# Designing an antibody against a NifU domain protein

The target is an archaeal NIF system FeS cluster assembly NifU C-terminal domain-containing protein: MVDKQVILDSVGPVQAILDAHDGIVNVLDTTDGVIMISLEGGCTGCSATPMTAMQIYYSLMKLEEVNDVIFANGELPAYMRSFIDDKLNIEQE

The starting antibody Fv, numbered sequentially along each chain: VH: EVQLVESGPALVKPTQTLTLTCSFSGFSLSTSSVIVSWIRQPPGKALEWLALIGKASSSDYITYSSSLKTRLTISKDTSKSQVVLTMTNMDPVDTATYYCARLVLEVEEPSVYFDLWGRGTLVTVSS VL: QPVLTQPPSASGTPGQRVTISCSGSSSIMGSSSISWYQQVPGTAPKLLIYGNNKRPSGVPDRFSGSKSATSASLAISGLQSEDEADYYCAAADDSDEGIYVFGGGTKLTVL

Computed backbone of the complex, before any changes:
Amino acid sequence: MVDKQVILDSVGPVQAILDAHDGIVNVLDTTDGVIMISLEGGCTGCSATPMTAMQIYYSLMKLEEVNDVIFANGELPAYMRSFIDDKLNIEQE
Amino acid sequence: EVQLVESGPALVKPTQTLTLTCSFSGFSLSTSSVIVSWIRQPPGKALEWLALIGKASSSDYITYSSSLKTRLTISKDTSKSQVVLTMTNMDPVDTATYYCARLVLEVEEPSVYFDLWGRGTLVTVSS
Amino acid sequence: QPVLTQPPSASGTPGQRVTISCSGSSSIMGSSSISWYQQVPGTAPKLLIYGNNKRPSGVPDRFSGSKSATSASLAISGLQSEDEADYYCAAADDSDEGIYVFGGGTKLTVL
């Protein structure tokens, strides 16, 4: 089971941007290396969803102990996930 | 040189099915994360996104415009380097120039955009 | 109502600076980067700006982009006659099954 603090530390730069806009990265579950995330855009007119979700997904999927990342509210569009999966495949080869 | 070229009929009768082909050169649909979209533009009007097709780990990923999804089918033929769009039940309001375009995502400085466009093909729907 | 709203027209004289606005909901403006496309009449659109303010290779630096919480702007300095075209802003849409939206376009006339 992956420590939630390790996950939070891995997204620290993104969290700093979100903090400036009252956005929050919530780690809801880490069972079996499947990281469940929700993003909260707290400020009026601020949302960190598709672009931030893409950055978080990319950063977390590089970690050896992470098997998958799921955004609870659908913040990561499937076409972006597909693109990042292919990018990660090329980088690891 | 990387190129996209649209092809299909210039004239379609109402109720017929339109089939458009986007042909590629200079990159591979089978080995890359290339995402291809169809966009249309009625004469004198704005651009309208229609559909995309891209690669998932073991299968293609497909998304349609919510307003047109019941009329659209997108597919690809990697052996021919082609993407095909079909649109059923054509109507005169569907008269437009149809473009195919390559979608790019940037992760580190995140952005989504079309960096490469075909020249477009005009489809007129008329009896 | 269009998701991204642009003025239908803009104009300027050679040498002037012209700006074209693009406004949208706080959701789309906060969650997505803005791109801009130039379309000379009778031709395909061409990418002009991506990532709010970045220029692809071959686009002159007199084209610049910016974004705030409620709007984005394309600026053209040193206006030239060849800049007469339609300009579209666009963004990924995170609010429904549609994944990309274009603004209504702005026709720029060079007087």
């Amino acid at each position: 089971m992956v420590d939630k603090q390790v996950i939070l530390d891995s997204v620290g730069p993104v969290q700093a941007i979100l903090d400036a806009h009252d956005g929050i990265v919530n780690v809801l579950d880490t069972t079996d290396g499947v990281i469940m995330i929700s993003l909260e855009g707290g400020c009026t007119g601020c949302s960190a969803t598709p672009m931030t979700a893409m950055q978080i997904y990319y950063s977390l999927m590089k970690l050896e102990e992470v098997n998958d990342v799921i955004f609870a509210n659908g913040e990561l569009p499937a076409y972006m996930r597909s693109f990042i999966d292919d990018k990660l495949n090329i980088e690891q080869e | 040189e990387v190129q996209l070229v649209e092809s299909g009929p210039a004239l379609v009768k109402p109720t017929q099915t339109l089939t458009l082909t986007c042909s590629f050169s200079g990159f591979s649909l089978s080995t890359s994360s290339v995402i291809v979209s169809w966009i249309r533009q009625p004469p004198g009007k704005a651009l309208e996104w229609l559909a995309l097709i891209g690669k998932a780990s073991s299968s293609d990923y497909i998304t349609y415009s919510s307003s047109l999804k019941t009329r659209l089918t997108i597919s690809k033929d990697t052996s021919k380097s082609q993407v095909v769009l079909t649109m059923t039940n054509m109507d005169p309001v569907d008269t437009a120039t149809y473009y195919c375009a390559r979608l790019v995502l940037e992760v580190e400085e995140p952005s989504v955009y079309f960096d490469l466009w075909g020249r477009g093909t005009l489809v007129t729907v008329s009896s | 109502q269009p998701v991204l709203t642009q003025p239908p027209s803009a104009s300027g004289t050679p040498g002037q600076r012209v700006t074209i606005s693009c406004s949208g909901s706080s959701s789309i403006m906060g969650s997505s980067s803005i791109s801009w496309y130039q379309q000379v009449p009778g031709t395909a659109p061409k990418l002009l700006i991506y990532g709010n303010n970045k220029r692809p290779s071959g686009v002159p630096d007199r084209f610049s982009g910016s974004k705030s919480a409620t709007s984005a702007s394309l600026a053209i300095s040193g206006l030239q006659s060849e800049d007469e075209a339609d300009y579209y802003c666009a963004a990924a849409d995170d609010s429904d099954e549609g994944i990309y939206v274009f603004g209504g376009g702005t026709k720029l006339t060079v007087l």

All structures and binding effects here come from prediction, not laboratory measurement.

## Step 1: Heavy-chain L105N/E106M, light-chain A92T

Problem: If we make these replacements, do we lose predicted affinity?

Solution: Yes, it falls, and no reliable pose emerges. Heavy-chain L105 originally rests against target M54, Y79, M80 and F83, while E106 only grazes the target and light-chain A92 makes no lasting contact. Polar asparagine probably suits that hydrophobic patch poorly, but no replacement is isolated. The starting design remains the baseline, the best so far.

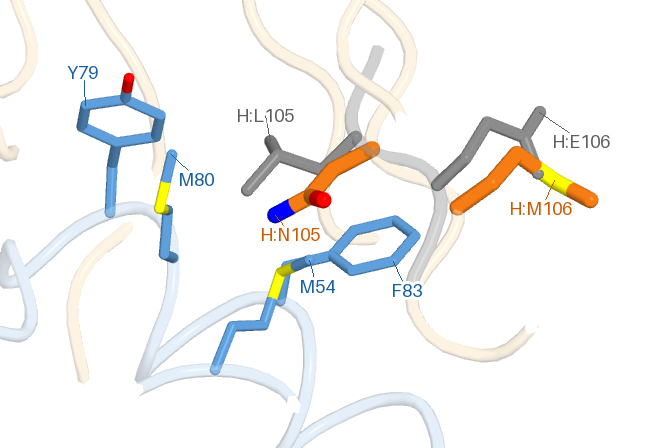
Heavy-chain L105N/E106M, old side chains gray and new ones orange, with target M54, Y79, M80 and F83 in blue. Throughout, dashed lines are the polar contacts of just the one model drawn; the text follows the consensus of the predictions, so the two can differ.

## Step 2: Light-chain I28M

Problem: Would this replacement strengthen the modelled grip on the target?

Solution: No, predicted binding stays roughly where it was. Neither side chain touches the target consistently, so exchanging these hydrophobic residues seems to matter little. The baseline stands.

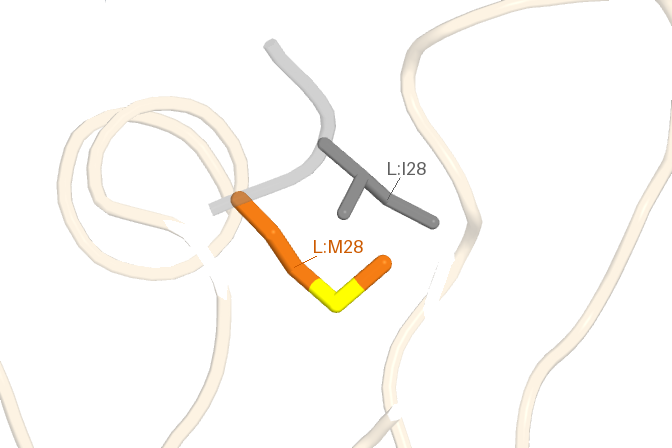
Light-chain I28M, with no target residue near enough to draw.

## Step 3: Heavy-chain S33D

Problem: What is your best estimate: does this strengthen, weaken or preserve binding?

Solution: It roughly preserves it, by this prediction. Serine hydrogen-bonds to target D86, whereas aspartate, sharing D86's charge, lies against target F83 instead. Heavy-chain K55 gains contact with D86 and V107 loses target K87. These changes may cancel out, and the baseline stays.

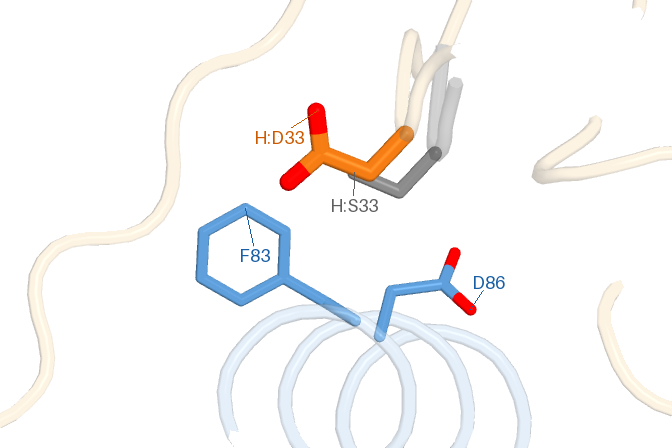
Heavy-chain S33D with target F83 and D86.

## Step 4: Heavy-chain S32D

Problem: Does this replacement cost predicted affinity?

Solution: No, we gain it. Serine grazes target D86 and aspartate has no consistent contact, so the benefit may be indirect. Heavy-chain Y61 trades target A78 for S82, and light-chain S31 gains a hydrogen bond to the target A48 backbone. S32D joins the baseline.

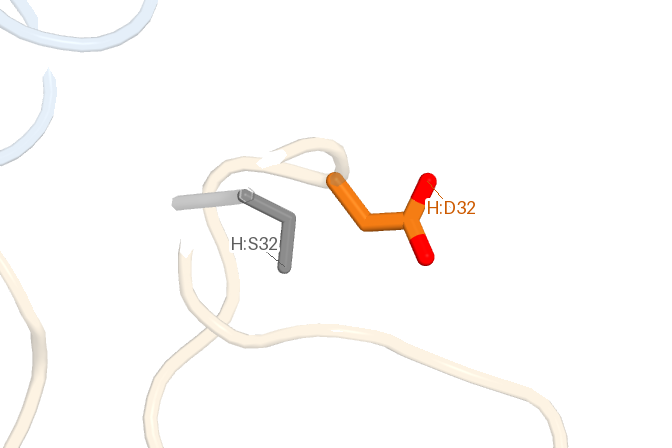
Heavy-chain S32D, with the old binder overlaid on the new pose and no target residue within drawing range.

## Step 5: Heavy-chain L105I, light-chain S32G/D94S

Problem: Would these replacements tighten the modelled grip?

Solution: Yes, predicted binding strengthens greatly. Heavy-chain I105 keeps target Y79 and F83 and exchanges M80 for M54, while V107 adds target F83 and I84. Light-chain G32 brushes target T49 as well as M51, S94 adds target P77 to P50, and S31 moves its hydrogen bond to target T52.

Fuller hydrophobic packing may help, though this step cannot apportion credit. All three enter the baseline.

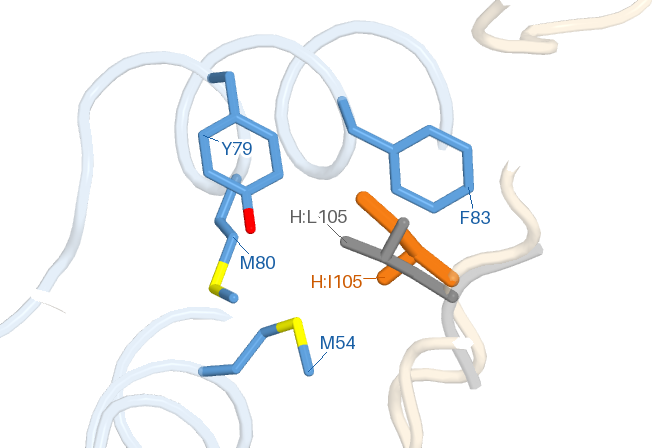
Heavy-chain L105I with target M54, Y79, M80 and F83.

## Step 6: Heavy-chain P110N

Problem: Would you expect stronger, weaker or unchanged binding?

Solution: Much weaker, by this estimate. Asparagine still meets target M51 and Q55, but heavy-chain E108 loses its backbone hydrogen bond to Q55. Proline's ring restricts the backbone and may hold CDR-H3 in shape. The baseline keeps it.

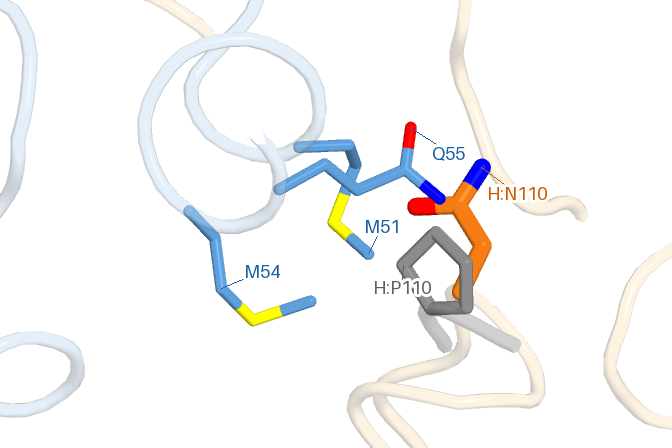
Heavy-chain P110N with target M51, M54 and Q55, the old binder overlaid on the new pose.

## Step 7: Heavy-chain L52G

Problem: If we make this replacement, does predicted affinity drop?

Solution: Yes, it drops. Leucine leans on target Y79, and glycine, lacking a side chain, loses that contact. Heavy-chain V107 also lets go of target F83. The aromatic ring probably needs hydrophobic cover, and L52 stays.

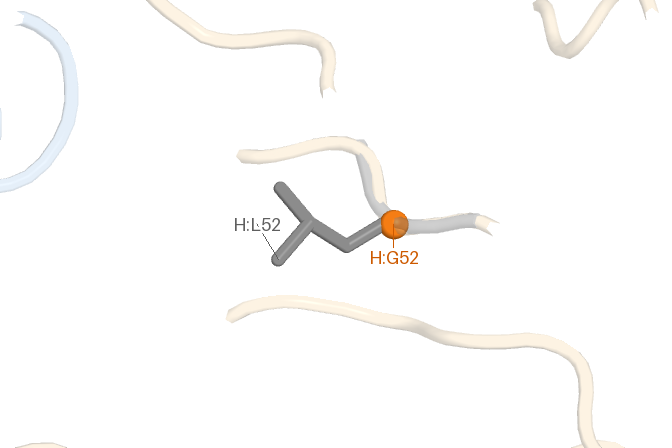
Heavy-chain L52G, with the old binder overlaid on the new pose and no target residue close enough to show.

## Step 8: Light-chain G30R/G32E/I99V

Problem: Would these replacements strengthen the modelled hold?

Solution: No, they are predicted to weaken it. Both glycines skim the target around T49. In their place, R30 reaches target H21 and E32 meets target P50, while V99 retains target Y79. Light-chain S31 swaps its hydrogen bond to target T52 for contact with T49, and S33 loses target M51.

Large charged residues may crowd this region, but the effects cannot be separated. None is kept.

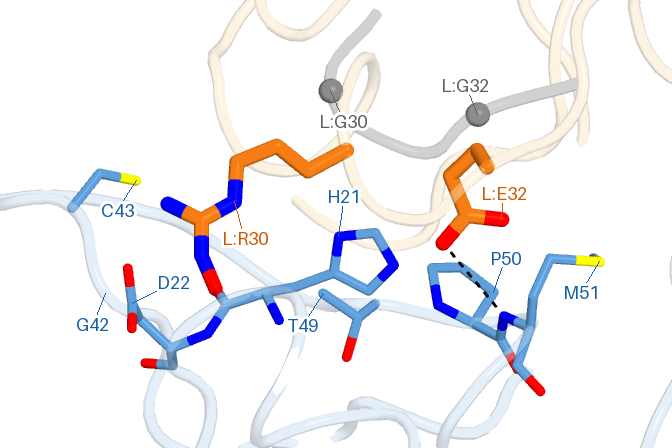
Light-chain G30R/G32E with nearby target residues, including H21, T49, P50 and M51.

## Step 9: Heavy-chain L103D

Problem: By your estimate, does binding strengthen, weaken or hold?

Solution: It weakens in the prediction. Leucine sits against target Y79, while aspartate finds no stable contact. A short, charged side chain is probably a poor partner for the ring. The baseline is unchanged.

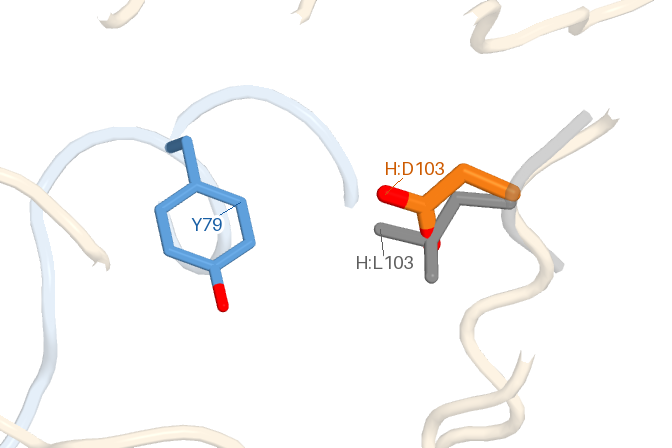
Heavy-chain L103D with target Y79.

## Step 10: Heavy-chain P110H

Problem: Do we lose predicted affinity with this replacement?

Solution: Yes, it falls sharply. Histidine keeps target M51, reaches I17 and hydrogen-bonds to Q55, yet the backbone bond from heavy-chain E108 to Q55 disappears again. New contacts apparently cannot make up for proline's shape, so P110 remains.

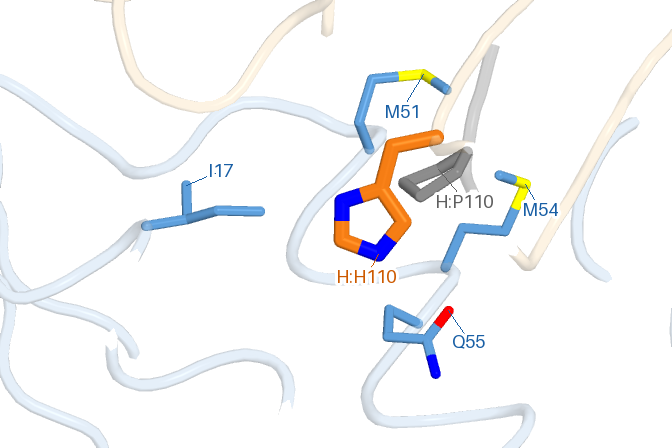
Heavy-chain P110H with target I17, M51, M54 and Q55, the old binder overlaid on the new pose.

## Step 11: Heavy-chain P110I

Problem: Would this replacement improve the modelled grip?

Solution: No, the predicted grip is far weaker. Proline's fit against target M51 and Q55 gives way to an unreliable pose. Polar, aromatic and aliphatic substitutes all fare badly, suggesting that proline's geometry matters more than hydrophobicity alone. The baseline stands.

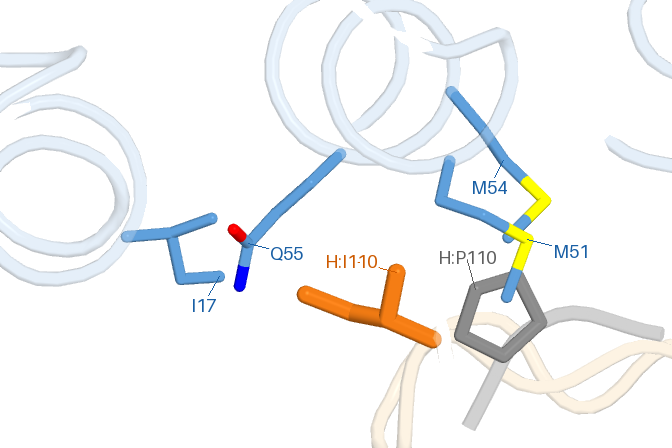
Heavy-chain P110I with target I17, M51, M54 and Q55.

## Step 12: Light-chain I28M

Problem: On the current baseline, do you estimate that this strengthens, weakens or preserves binding?

Solution: It strengthens it, by this prediction. Isoleucine grazes target T49, and flexible methionine also brushes S47 and A48. Light-chain S27 gains contact with target A48, and heavy-chain S57 forms hydrogen bonds with target D86.

The same replacement is neutral in step 2, so its value probably depends on intervening changes that bring it near the target loop. M28 joins the baseline.

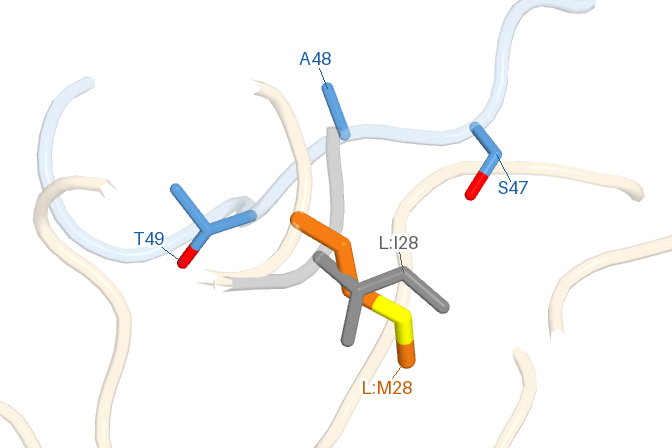
Light-chain I28M with target S47, A48 and T49, the old binder overlaid on the new pose.

## Step 13: Heavy-chain E108T

Problem: If we make this replacement, is predicted affinity lost?

Solution: Yes, it declines. Threonine preserves the backbone hydrogen bond to target Q55 but loses Y58, perhaps because it is shorter. Heavy-chain S33 gains target F83, while light-chain S27 and D93 lose contacts along target S47 to T49. The baseline retains E108.

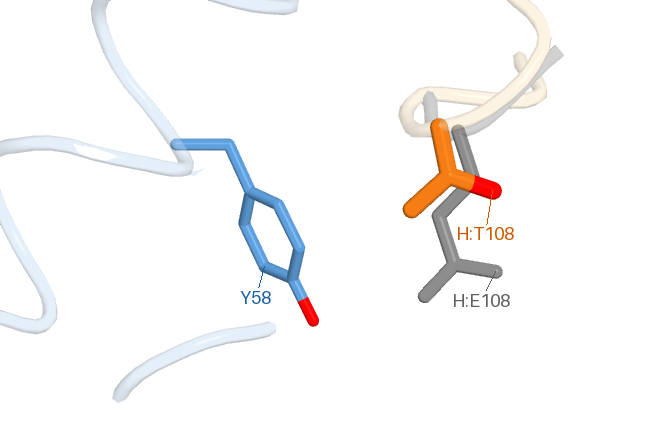
Heavy-chain E108T with target Y58.

## Step 14: Light-chain S94T

Problem: Would this replacement firm up the modelled grip?

Solution: No, predicted binding weakens greatly. In the current baseline, serine hydrogen-bonds to the backbone of target C46 and A48. Threonine loses those bonds and rests against target T49 and P50. Heavy-chain S57 also loses its bonds to target D86, and V107 loses target I84. The extra methyl group may prevent a close fit to the loop. S94 stays.

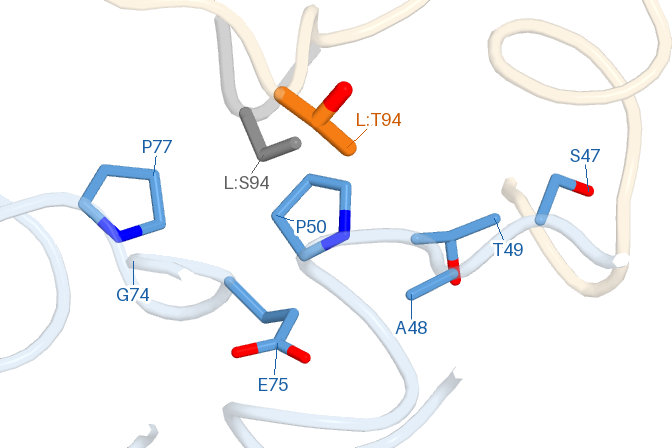
Light-chain S94T with nearby target residues, including A48, T49, P50 and P77.

## Step 15: Heavy-chain I105L

Problem: What is your estimate for this reversal: stronger, weaker or similar binding?

Solution: Weaker, as predicted here. Leucine keeps target Y79 and F83 but exchanges M54 for M80. This isolates one replacement from step 5 and suggests that isoleucine's branching fits the patch better. The baseline keeps I105.

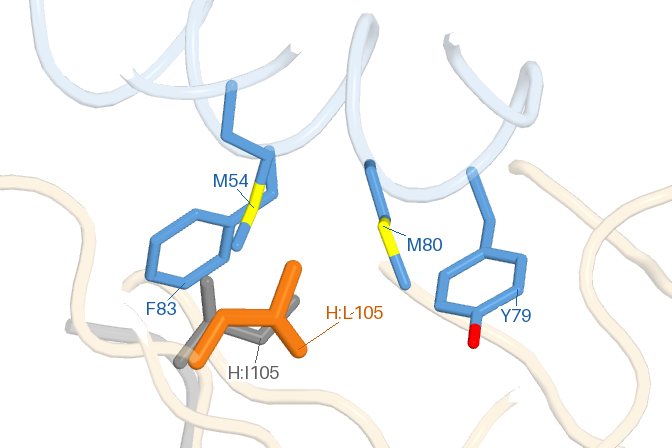
Heavy-chain I105L with target M54, Y79, M80 and F83.

## The resulting design

The best design overall comes from step 12 and carries heavy-chain S32D/L105I and light-chain I28M/S32G/D94S: VH: EVQLVESGPALVKPTQTLTLTCSFSGFSLSTDSVIVSWIRQPPGKALEWLALIGKASSSDYITYSSSLKTRLTISKDTSKSQVVLTMTNMDPVDTATYYCARLVIEVEEPSVYFDLWGRGTLVTVSS VL: QPVLTQPPSASGTPGQRVTISCSGSSSMMGSGSISWYQQVPGTAPKLLIYGNNKRPSGVPDRFSGSKSATSASLAISGLQSEDEADYYCAAADSSDEGIYVFGGGTKLTVL

Its predicted binding is far better than the starting design's, although the modelled interface is only moderately certain.

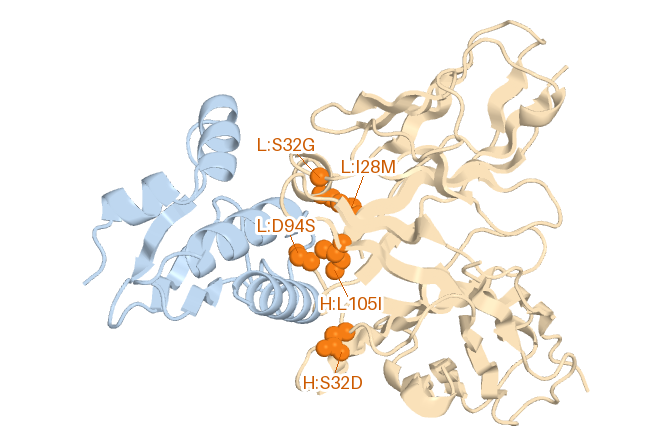
The final complex, target pale blue and binder pale orange, with side chains that differ from the start as orange spheres.

## What this target wants

The predictions favor hydrophobic cover for the target's helical surface. Heavy-chain I105 and V107 meet target M54 and F83, while L52, L103 and I105 cover target Y79. Proline is preferred at heavy-chain 110, beside target M51 and Q55, as is the long glutamate at 108, which reaches target Y58.

At the target's C46 to T49 loop, the predictions favor small hydrogen-bonding residues, especially light-chain S94, accompanied by S27 and D93. Methionine at light-chain 28 helps in this setting, and heavy-chain S32D seems to help indirectly.

The predictions argue against replacing heavy-chain P110, shortening E108, removing the leucines beside target Y79 or adding a methyl group at light-chain 94. Polar heavy-chain 105 and bulky charges at light-chain 30 and 32 also look unfavorable, though they appear only in combinations.